# An antibody Fv against a Robertkochia DUF2007 protein

The target is a DUF2007 domain-containing protein from Robertkochia, possibly just one domain of it. The binder is an antibody Fv with a heavy chain (HC) and a light chain (LC), each numbered sequentially. Every structure and binding verdict here is computed, not measured.

Target sequence: MSEASYEHLFTGSEVKVILLKEHLKKFDIIPVTRNESESGRVAGFAPAVFNQIQVFVHKDELEKSRAVLENLQHELDNLPQE

Starting design: VH: QVQLKQSDAELVKPGASVKISCKASGYTFKYRQIHWVKQKPEQGLDWIGYIWAGADLIKYNEKFKDKVTLTADKSSSTASMHLNSLTSEDSAVYFCKRDGIKKDYWGQGTTLTVSS VL: DILMTQSHKFMSTSVGDRVSITCKASQDIQNRLAWYQQKPGRSPKVLIYSATSRATGVPDRFTGSGSGTDFTLTISNVQSEDLTDYFCQQRYSLPFTFGVGTKLELK

Predicted starting complex, target first:
């Protein structure tokens, strides 16, 4: 499966990403996640956003995943910032 | 085009139960929440709750949890609201709506009149 | 529950005027506020979402402003069809709550 087929959906704390993945799983959507800290290993640069996780979904699931994300906005707003 | 078609107006006696339906079309029903809203004549709006059919998730406003039961039938793309033990305080127009940040889609409303 | 307060239940105006309708939240709701218009016997129609963004098909004369707790809907160049009900809704936390509304009527 090509990485070029995946699109960015969301970036947030681990707690927010867990909530999002739980709901996406209910719709048979399995995202790919990437820790922002791992992207900072190049030449000693630290990421500007500490402990953030990027969530990607296949382009064919992007609109469905956006619908799920929109419906979760209030729950995401009320989670702790970590 | 997204449409929500609600069942017809109801005139019922106190103590009875009623089911108000909301048939969705123009989008994939299970991916979006259906919210229910109560509007009394010339008064404000109360959010009743939502059902999220694809997530098997239902949320109620606490003030309605003993009055209202929300259901959905994915095969017919229909959400339903059951109201029990009706009193005159339940007389209102009830709306279903498909949630959205940028645009809501509302049913036409179902008028419920509870009269002795 | 987050209380949404619209301080004026009625406001008088004239066609062509500029009018501002206010809504205050009992706590910080960020920009998670919507403004609705409702004509008699009709379903509500969203005018503004995310406090300031105009919904599809809404005329430029409708402008939303504010964030946090204090929000304003401004109608410039009021038209006769604008003389109806307006209310806010917070979309920040459950239960979602509405202001009681402001009826805009002819002076």
């Amino acid at each position: 499966m090509s990485e070029a087929s995946y699109e960015h959906l969301f970036t947030g704390s681990e707690v927010k990403v867990i909530l999002l993945k739980e709901h996406l799983k209910k719709f048979d959507i399995i995202p790919v996640t990437r820790n922002e800290s791992e992207s900072g290993r190049v030449a000693g640069f630290a990421p500007a956003v500490f402990n953030q996780i990027q969530v990607f979904v296949h382009k064919d699931e992007l609109e469905k995943s956006r619908a799920v994300l929109e419906n979760l906005q209030h729950e995401l707003d009320n989670l702790p910032q970590e | 085009q997204v449409q929500l078609k609600q069942s017809d107006a109801e005139l019922v006696k106190p103590g009875a139960s009623v089911k108000i339906s909301c048939k969705a079309s123009g989008y994939t029903f299970k991916y979006r929440q259906i919210h229910w809203v109560k509007q009394k004549p010339e008064q404000g709006l109360d959010w009743i709750g939502y059902i999220w059919a694809g997530a098997d998730l239902i949320k109620y406003n606490e003030k309605f949890k003993d009055k209202v039961t929300l259901t959905a039938d994915k095969s017919s793309s229909t959400a339903s609201m059951h109201l029990n033990s009706l009193t005159s305080e339940d007389s209102a127009v009830y709306f279903c709506k498909r949630d959205g940040i940028k645009k809501d889609y509302w049913g036409q409303g179902t008028t419920l009149t509870v009269s002795s | 529950d987050i209380l949404m307060t619209q301080s004026h239940k009625f406001m008088s105006t004239s066609v062509g005027d500029r009018v501002s309708i206010t809504c205050k939240a009992s706590q910080d709701i960020q920009n998670r506020l919507a403004w609705y218009q409702q004509k008699p016997g009709r379903s509500p129609k969203v005018l503004i979402y995310s406090a300031t963004s105009r919904a599809t098909g809404v005329p430029d004369r409708f402008t939303g402003s504010g964030s946090g707790t204090d929000f304003t809907l401004t109608i410039s160049n009021v038209q006769s069809e604008d003389l109806t009900d307006y209310f806010c809704q917070q979309r920040y936390s459950l239960p979602f709550t509405f202001g009681v509304g402001t009826k805009l009527e002819l002076k």

The Fv sits on a mostly helical surface. HC W52 lies against target H23, F27, V68, N71 and L72, flanked by HC A55 on F27 and HC Y31 on F27 and K64. HC Q33 hydrogen-bonds to target N71. HC R32 rests on target A67 and forms a salt bridge with E70, which HC I101 also touches.

Further along, LC L94 and F96 meet target H74. LC R32 lies against target Q73 and pairs with D77, while LC Y92 covers D77 and N78 and hydrogen-bonds to N78 through its backbone.

Each variant is built on and compared with the reference, the best design so far.

## The heavy-chain loops and CDR-L3

HC Y50R with HC D99S is worth a look, because the pair barely moves predicted binding. Both original residues only graze the target. R50 adds a hydrogen bond to target H74 and a salt bridge with E75, and S99 bonds to N71. HC Y31 and I101 also gain contacts, but HC Q33 loses its hydrogen bonds to N71, so the gains may be cancelled out. The reference stays.

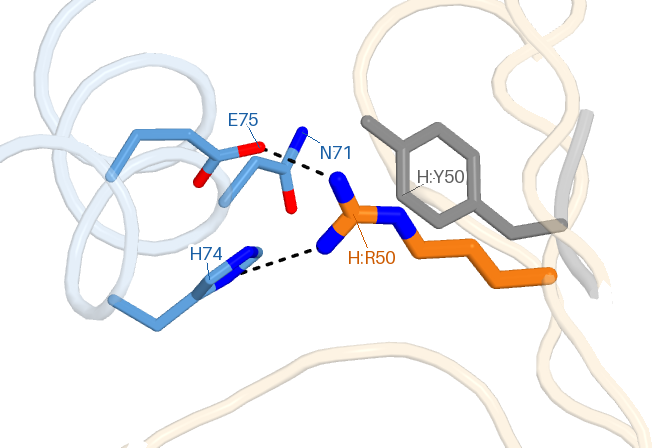
HC Y50R near target N71, H74 and E75, with the old side chain gray, the new one orange and target residues blue. Each close-up shows one of several predicted models, with close polar atoms joined by dashes; the description keeps to bonds found in a majority of the models.

Variant HC Y31H with LC L94T shows a large loss in predicted affinity. It cannot be placed reliably on the target. Tyrosine covered target F27 and K64, and leucine met H74. Smaller, more polar replacements may weaken either patch.

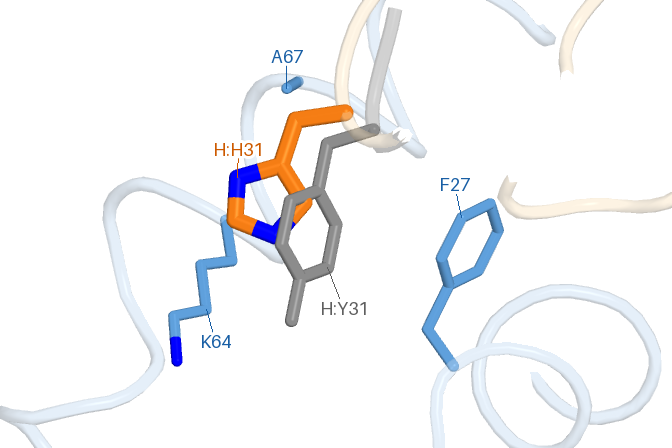
HC Y31H laid onto the reference pose, with target F27, K64 and A67.

HC G54W with LC S93N is predicted to be a far worse binder, with no trustworthy binding mode. The glycine just brushes target K26 and F27, and the serine N78. Tryptophan may crowd the CDR-H2 turn, although the two changes cannot be separated.

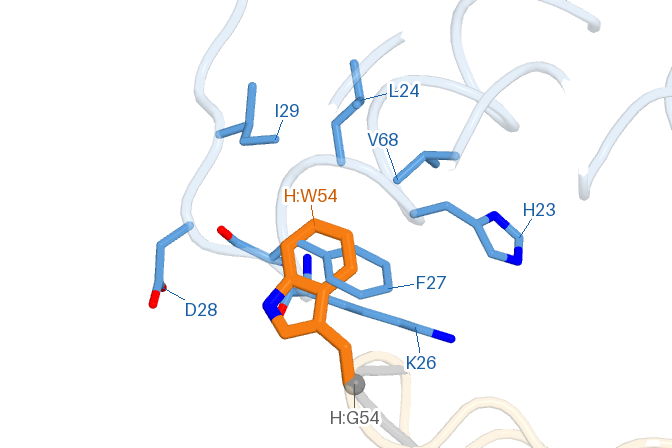
HC G54W laid onto the reference pose, with target residues including H23, K26 and F27.

With HC D99A and HC I101T, the modelled grip neither tightens nor loosens appreciably. Alanine, like aspartate, hardly reaches target N71. Threonine keeps isoleucine's contact with target E70 and adds hydrogen bonds to it, which perhaps only repay the cost of shedding water. Neither change is kept.

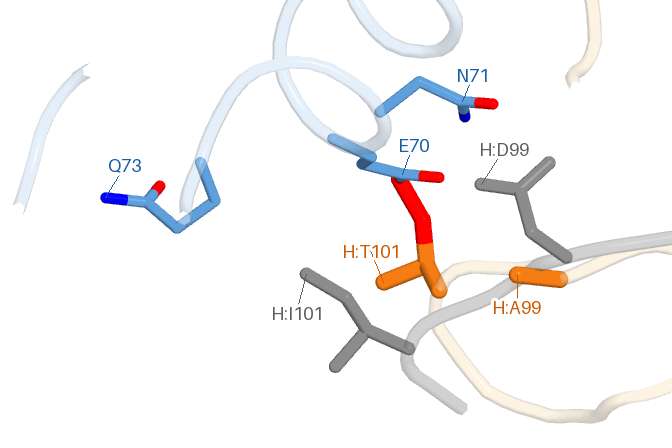
HC I101T and D99A beside target E70, N71 and Q73.

The changes HC W52T and LC L94S bring a steep decline in predicted binding. No dependable complex emerges. Threonine cannot span the broad patch that tryptophan covers around target F27, V68 and L72, and serine offers H74 less surface than leucine. Either loss could be responsible.

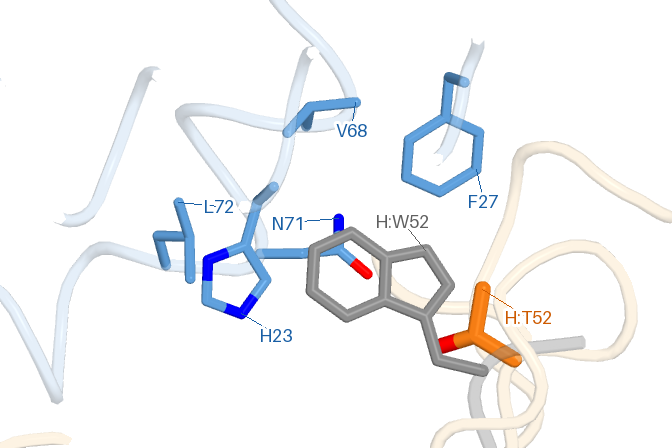
HC W52T laid onto the reference pose, with target H23, F27, V68, N71 and L72.

LC R91L strongly destabilizes the modelled complex, leaving its arrangement uncertain. The arginine only skims target H74, so direct contacts do not explain this. It may instead support the neighboring loops.

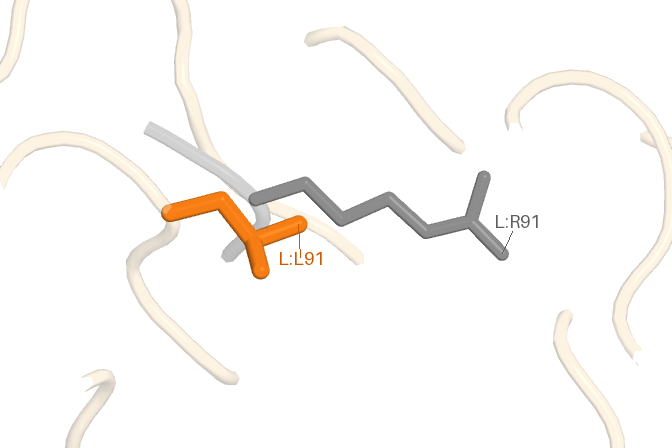
LC R91L, with no target residue close enough to be drawn.

## CDR-H1 and the light-chain contacts at target D77

HC Q33Y with LC R32K deserves a look, because it severely impairs predicted binding. The Fv finds no convincing position. Tyrosine may be too bulky to preserve glutamine's hydrogen bonds with target N71, while lysine keeps the charge facing D77 but has less hydrogen-bonding capacity than arginine.

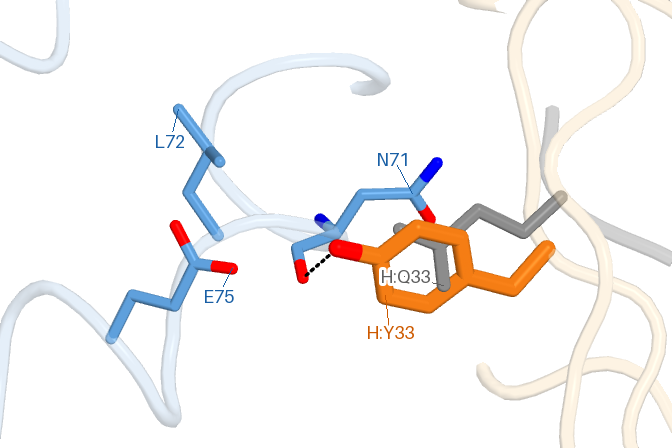
HC Q33Y near target N71, L72 and E75.

Variant LC Q30R with LC Y92F shows a gain in predicted affinity. Glutamine scarcely reached target D77, whereas the longer, positive arginine forms a salt bridge with it and bonds to its backbone. Phenylalanine retains tyrosine's contacts with D77 and N78. The added charge pairing is a plausible cause, though neither change is tested alone. This becomes the reference.

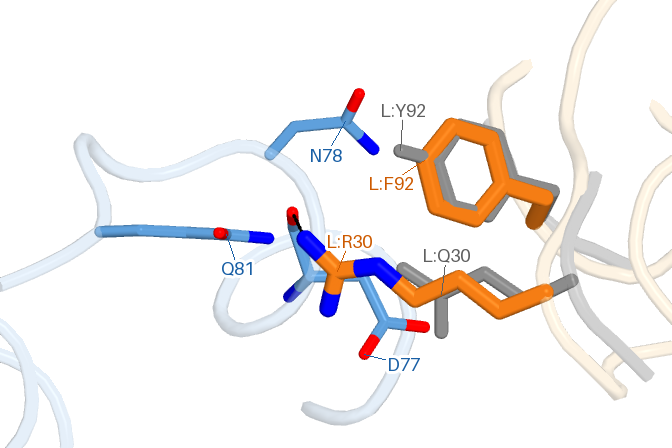
LC Y92F and Q30R beside target D77, N78 and Q81.

HC R32Y with LC S53N is probably a worse binder, by prediction. Tyrosine still rests on target A67 but gives up the salt bridge with E70. LC position 53 makes no lasting target contact in either form. The lost bridge may matter in this setting, though an indirect effect of the asparagine is also possible.

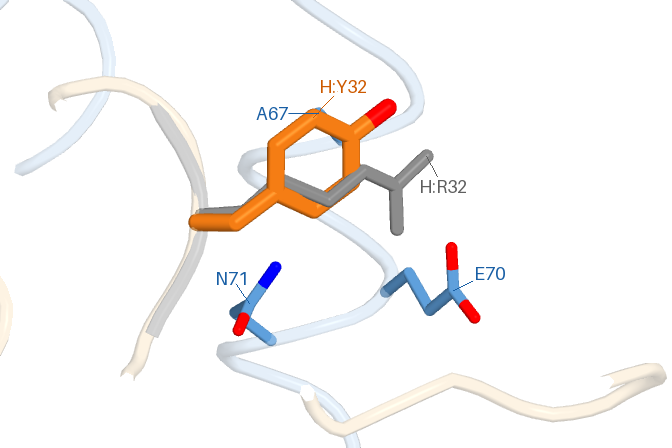
HC R32Y beside target A67, E70 and N71.

With HC Y31K, the modelled grip loosens drastically, and no reliable complex is found. This lone change shows that the tyrosine matters. Its flat ring probably suits target F27 and the aliphatic stem of K64, whereas lysine is flexible and brings positive charge near another lysine.

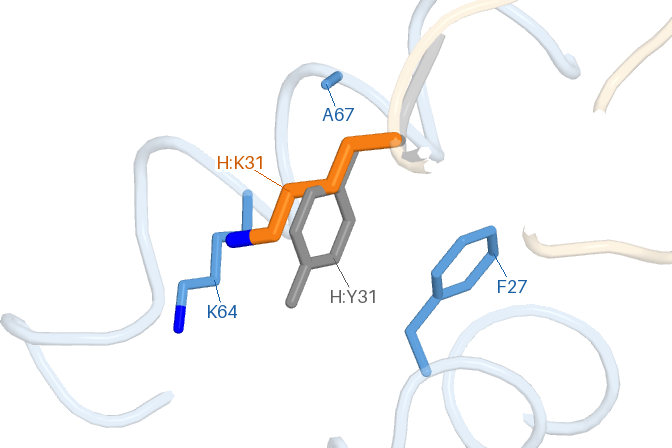
HC Y31K laid onto the reference pose, with target F27, K64 and A67.

The changes LC R30L and LC R32K bring a decline in predicted binding. Leucine loses both the salt bridge and the hydrogen bond to target D77. Lysine keeps its own bridge, but leans on D77 instead of Q73. The result fits the idea that D77 favors a second positive partner.

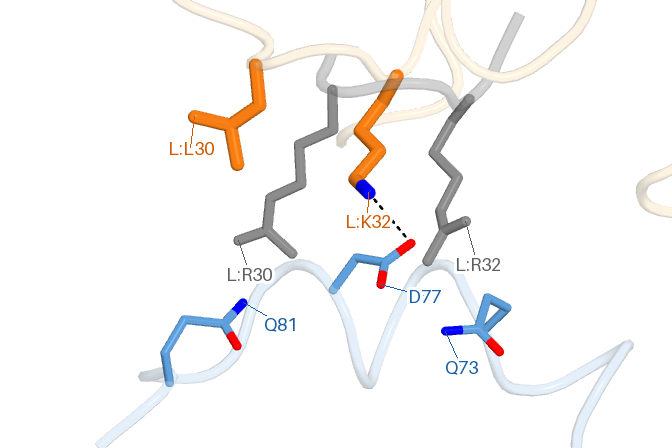
LC R32K and R30L near target Q73, D77 and Q81.

## CDR-L3 and the CDR-H2 turn

HC G54N with LC F92L strongly destabilizes the modelled complex. Asparagine reaches target F27 and bonds to the backbone of K26, while HC A55 gains a bond to K26 and HC Y50 settles against H74. Leucine retains the D77 contact and the backbone bond to N78, but no longer lies against N78. These contacts hardly explain so large a drop; strain from replacing glycine or loss of the ring may contribute.

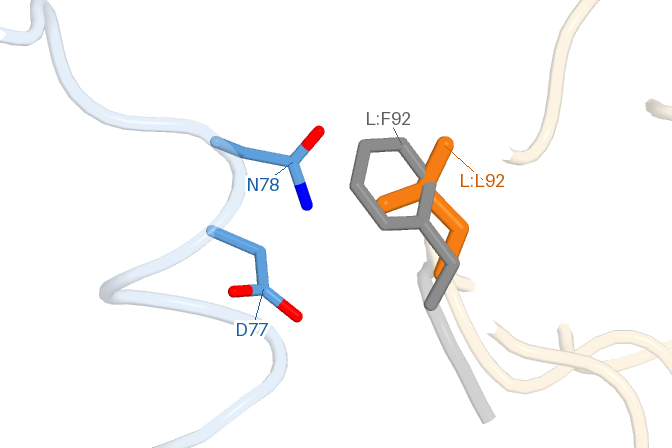
LC F92L beside target D77 and N78.

LC F92H with LC F96L merits a look, because it greatly impairs predicted binding. Histidine keeps only the backbone bond to target N78, losing the ring's fit against D77 and N78. Leucine no longer holds target H74, and LC R30 loses its bond to the D77 backbone. The larger, nonpolar rings appear to fill this region better.

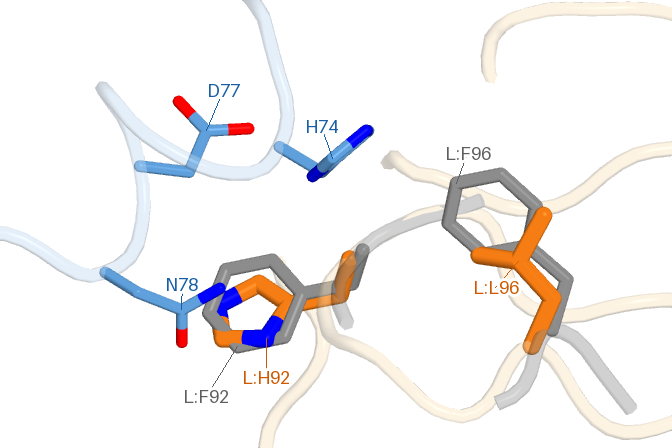
LC F92H and F96L near target H74, D77 and N78.

Variant HC G54L with LC F92Y shows a large loss in predicted affinity, with no dependable placement. Tyrosine at LC 92 sat against target D77 and N78 in the starting design, so suspicion falls on the leucine. Every replacement of HC G54 has accompanied a large loss, suggesting that the turn beside target K26 and F27 needs glycine, though each came with another change.

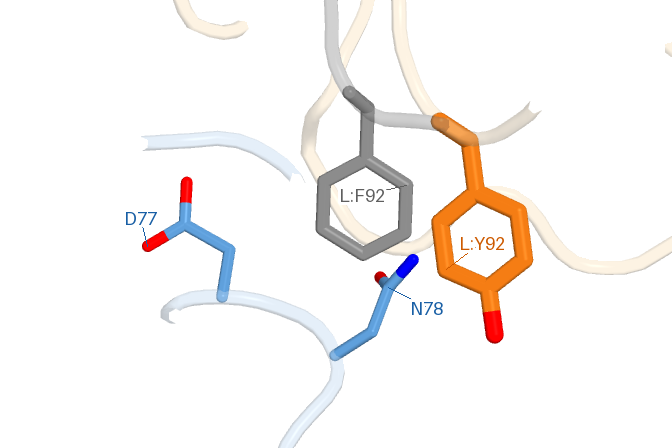
LC F92Y beside target D77 and N78.

## The edge of CDR-H2 and the CDR-H3 loop

HC L57T is probably a better binder, by prediction, and becomes the reference. Leucine grazed target H23 and K26; threonine grazes only K26, while HC Y50 now rests against H74. A smaller, polar residue at the rim may let the loop settle better, but the contacts offer only a partial explanation.

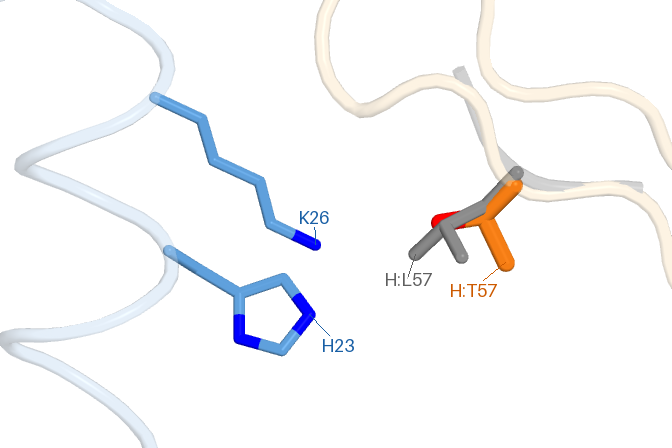
HC L57T near target H23 and K26.

With HC R32Y and HC D99H, the modelled grip tightens, and both changes enter the reference. Tyrosine again keeps target A67 and loses the E70 bridge. Histidine lies against target N71, which aspartate barely reached. HC K30 now meets target F27, and HC I101 gains Q73 and a backbone bond to E70.

HC R32Y earlier accompanied a loss, so context seems to matter. Histidine may fill space that serine and alanine could not, or removing the two opposite charges together may suit these loops.

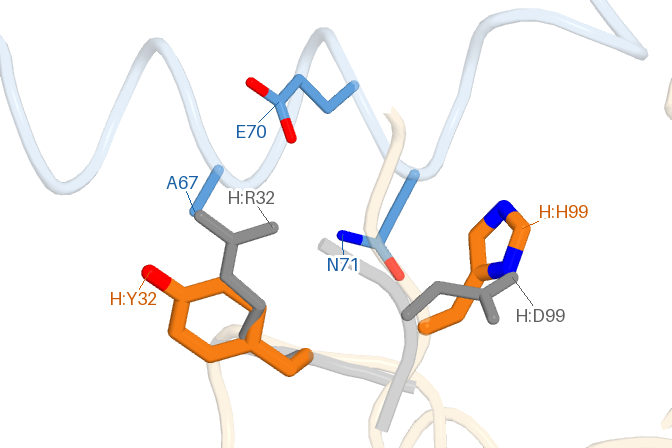
HC R32Y and D99H beside target A67, E70 and N71.

The change HC I101L leaves predicted binding about the same. Leucine preserves the contact and backbone bond with target E70 but loses Q73, apparently a minor contribution. The reference keeps isoleucine.

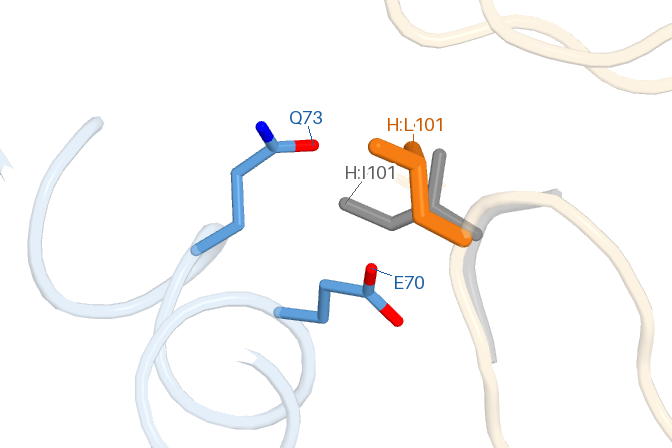
HC I101L beside target E70 and Q73.

## The whole interface

The best design carries HC R32Y, L57T and D99H with LC Q30R and Y92F. It is predicted to bind far better than the start, with a confidently modelled interface.

Final design: VH: QVQLKQSDAELVKPGASVKISCKASGYTFKYYQIHWVKQKPEQGLDWIGYIWAGADTIKYNEKFKDKVTLTADKSSSTASMHLNSLTSEDSAVYFCKRHGIKKDYWGQGTTLTVSS VL: DILMTQSHKFMSTSVGDRVSITCKASQDIRNRLAWYQQKPGRSPKVLIYSATSRATGVPDRFTGSGSGTDFTLTISNVQSEDLTDYFCQQRFSLPFTFGVGTKLELK

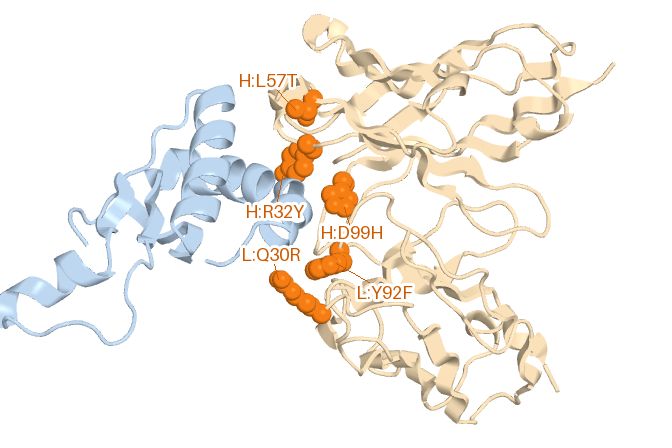
The final complex, with the target pale blue, the binder pale orange and side chains that differ from the start as orange spheres.

The predictions favor aromatic cover around target F27, with tyrosine at HC 31 and tryptophan at HC 52. At target N71, they favor the hydrogen bonds of HC Q33 and the combination of HC H99 with Y32. HC 57 prefers threonine to leucine, while HC 101 appears tolerant.

On the light chain, the predictions favor arginines at 30 and 32 facing target D77, phenylalanine at 92, and nonpolar L94 and F96 against target H74. Many of these preferences rest on paired changes and remain tentative.

The clearest changes to avoid are HC Y31K and LC R91L, each strongly unfavorable on its own in the models. Replacing HC G54 or shrinking the contacting aromatic rings also looks risky, and extra hydrogen bonds do not by themselves ensure better predicted binding.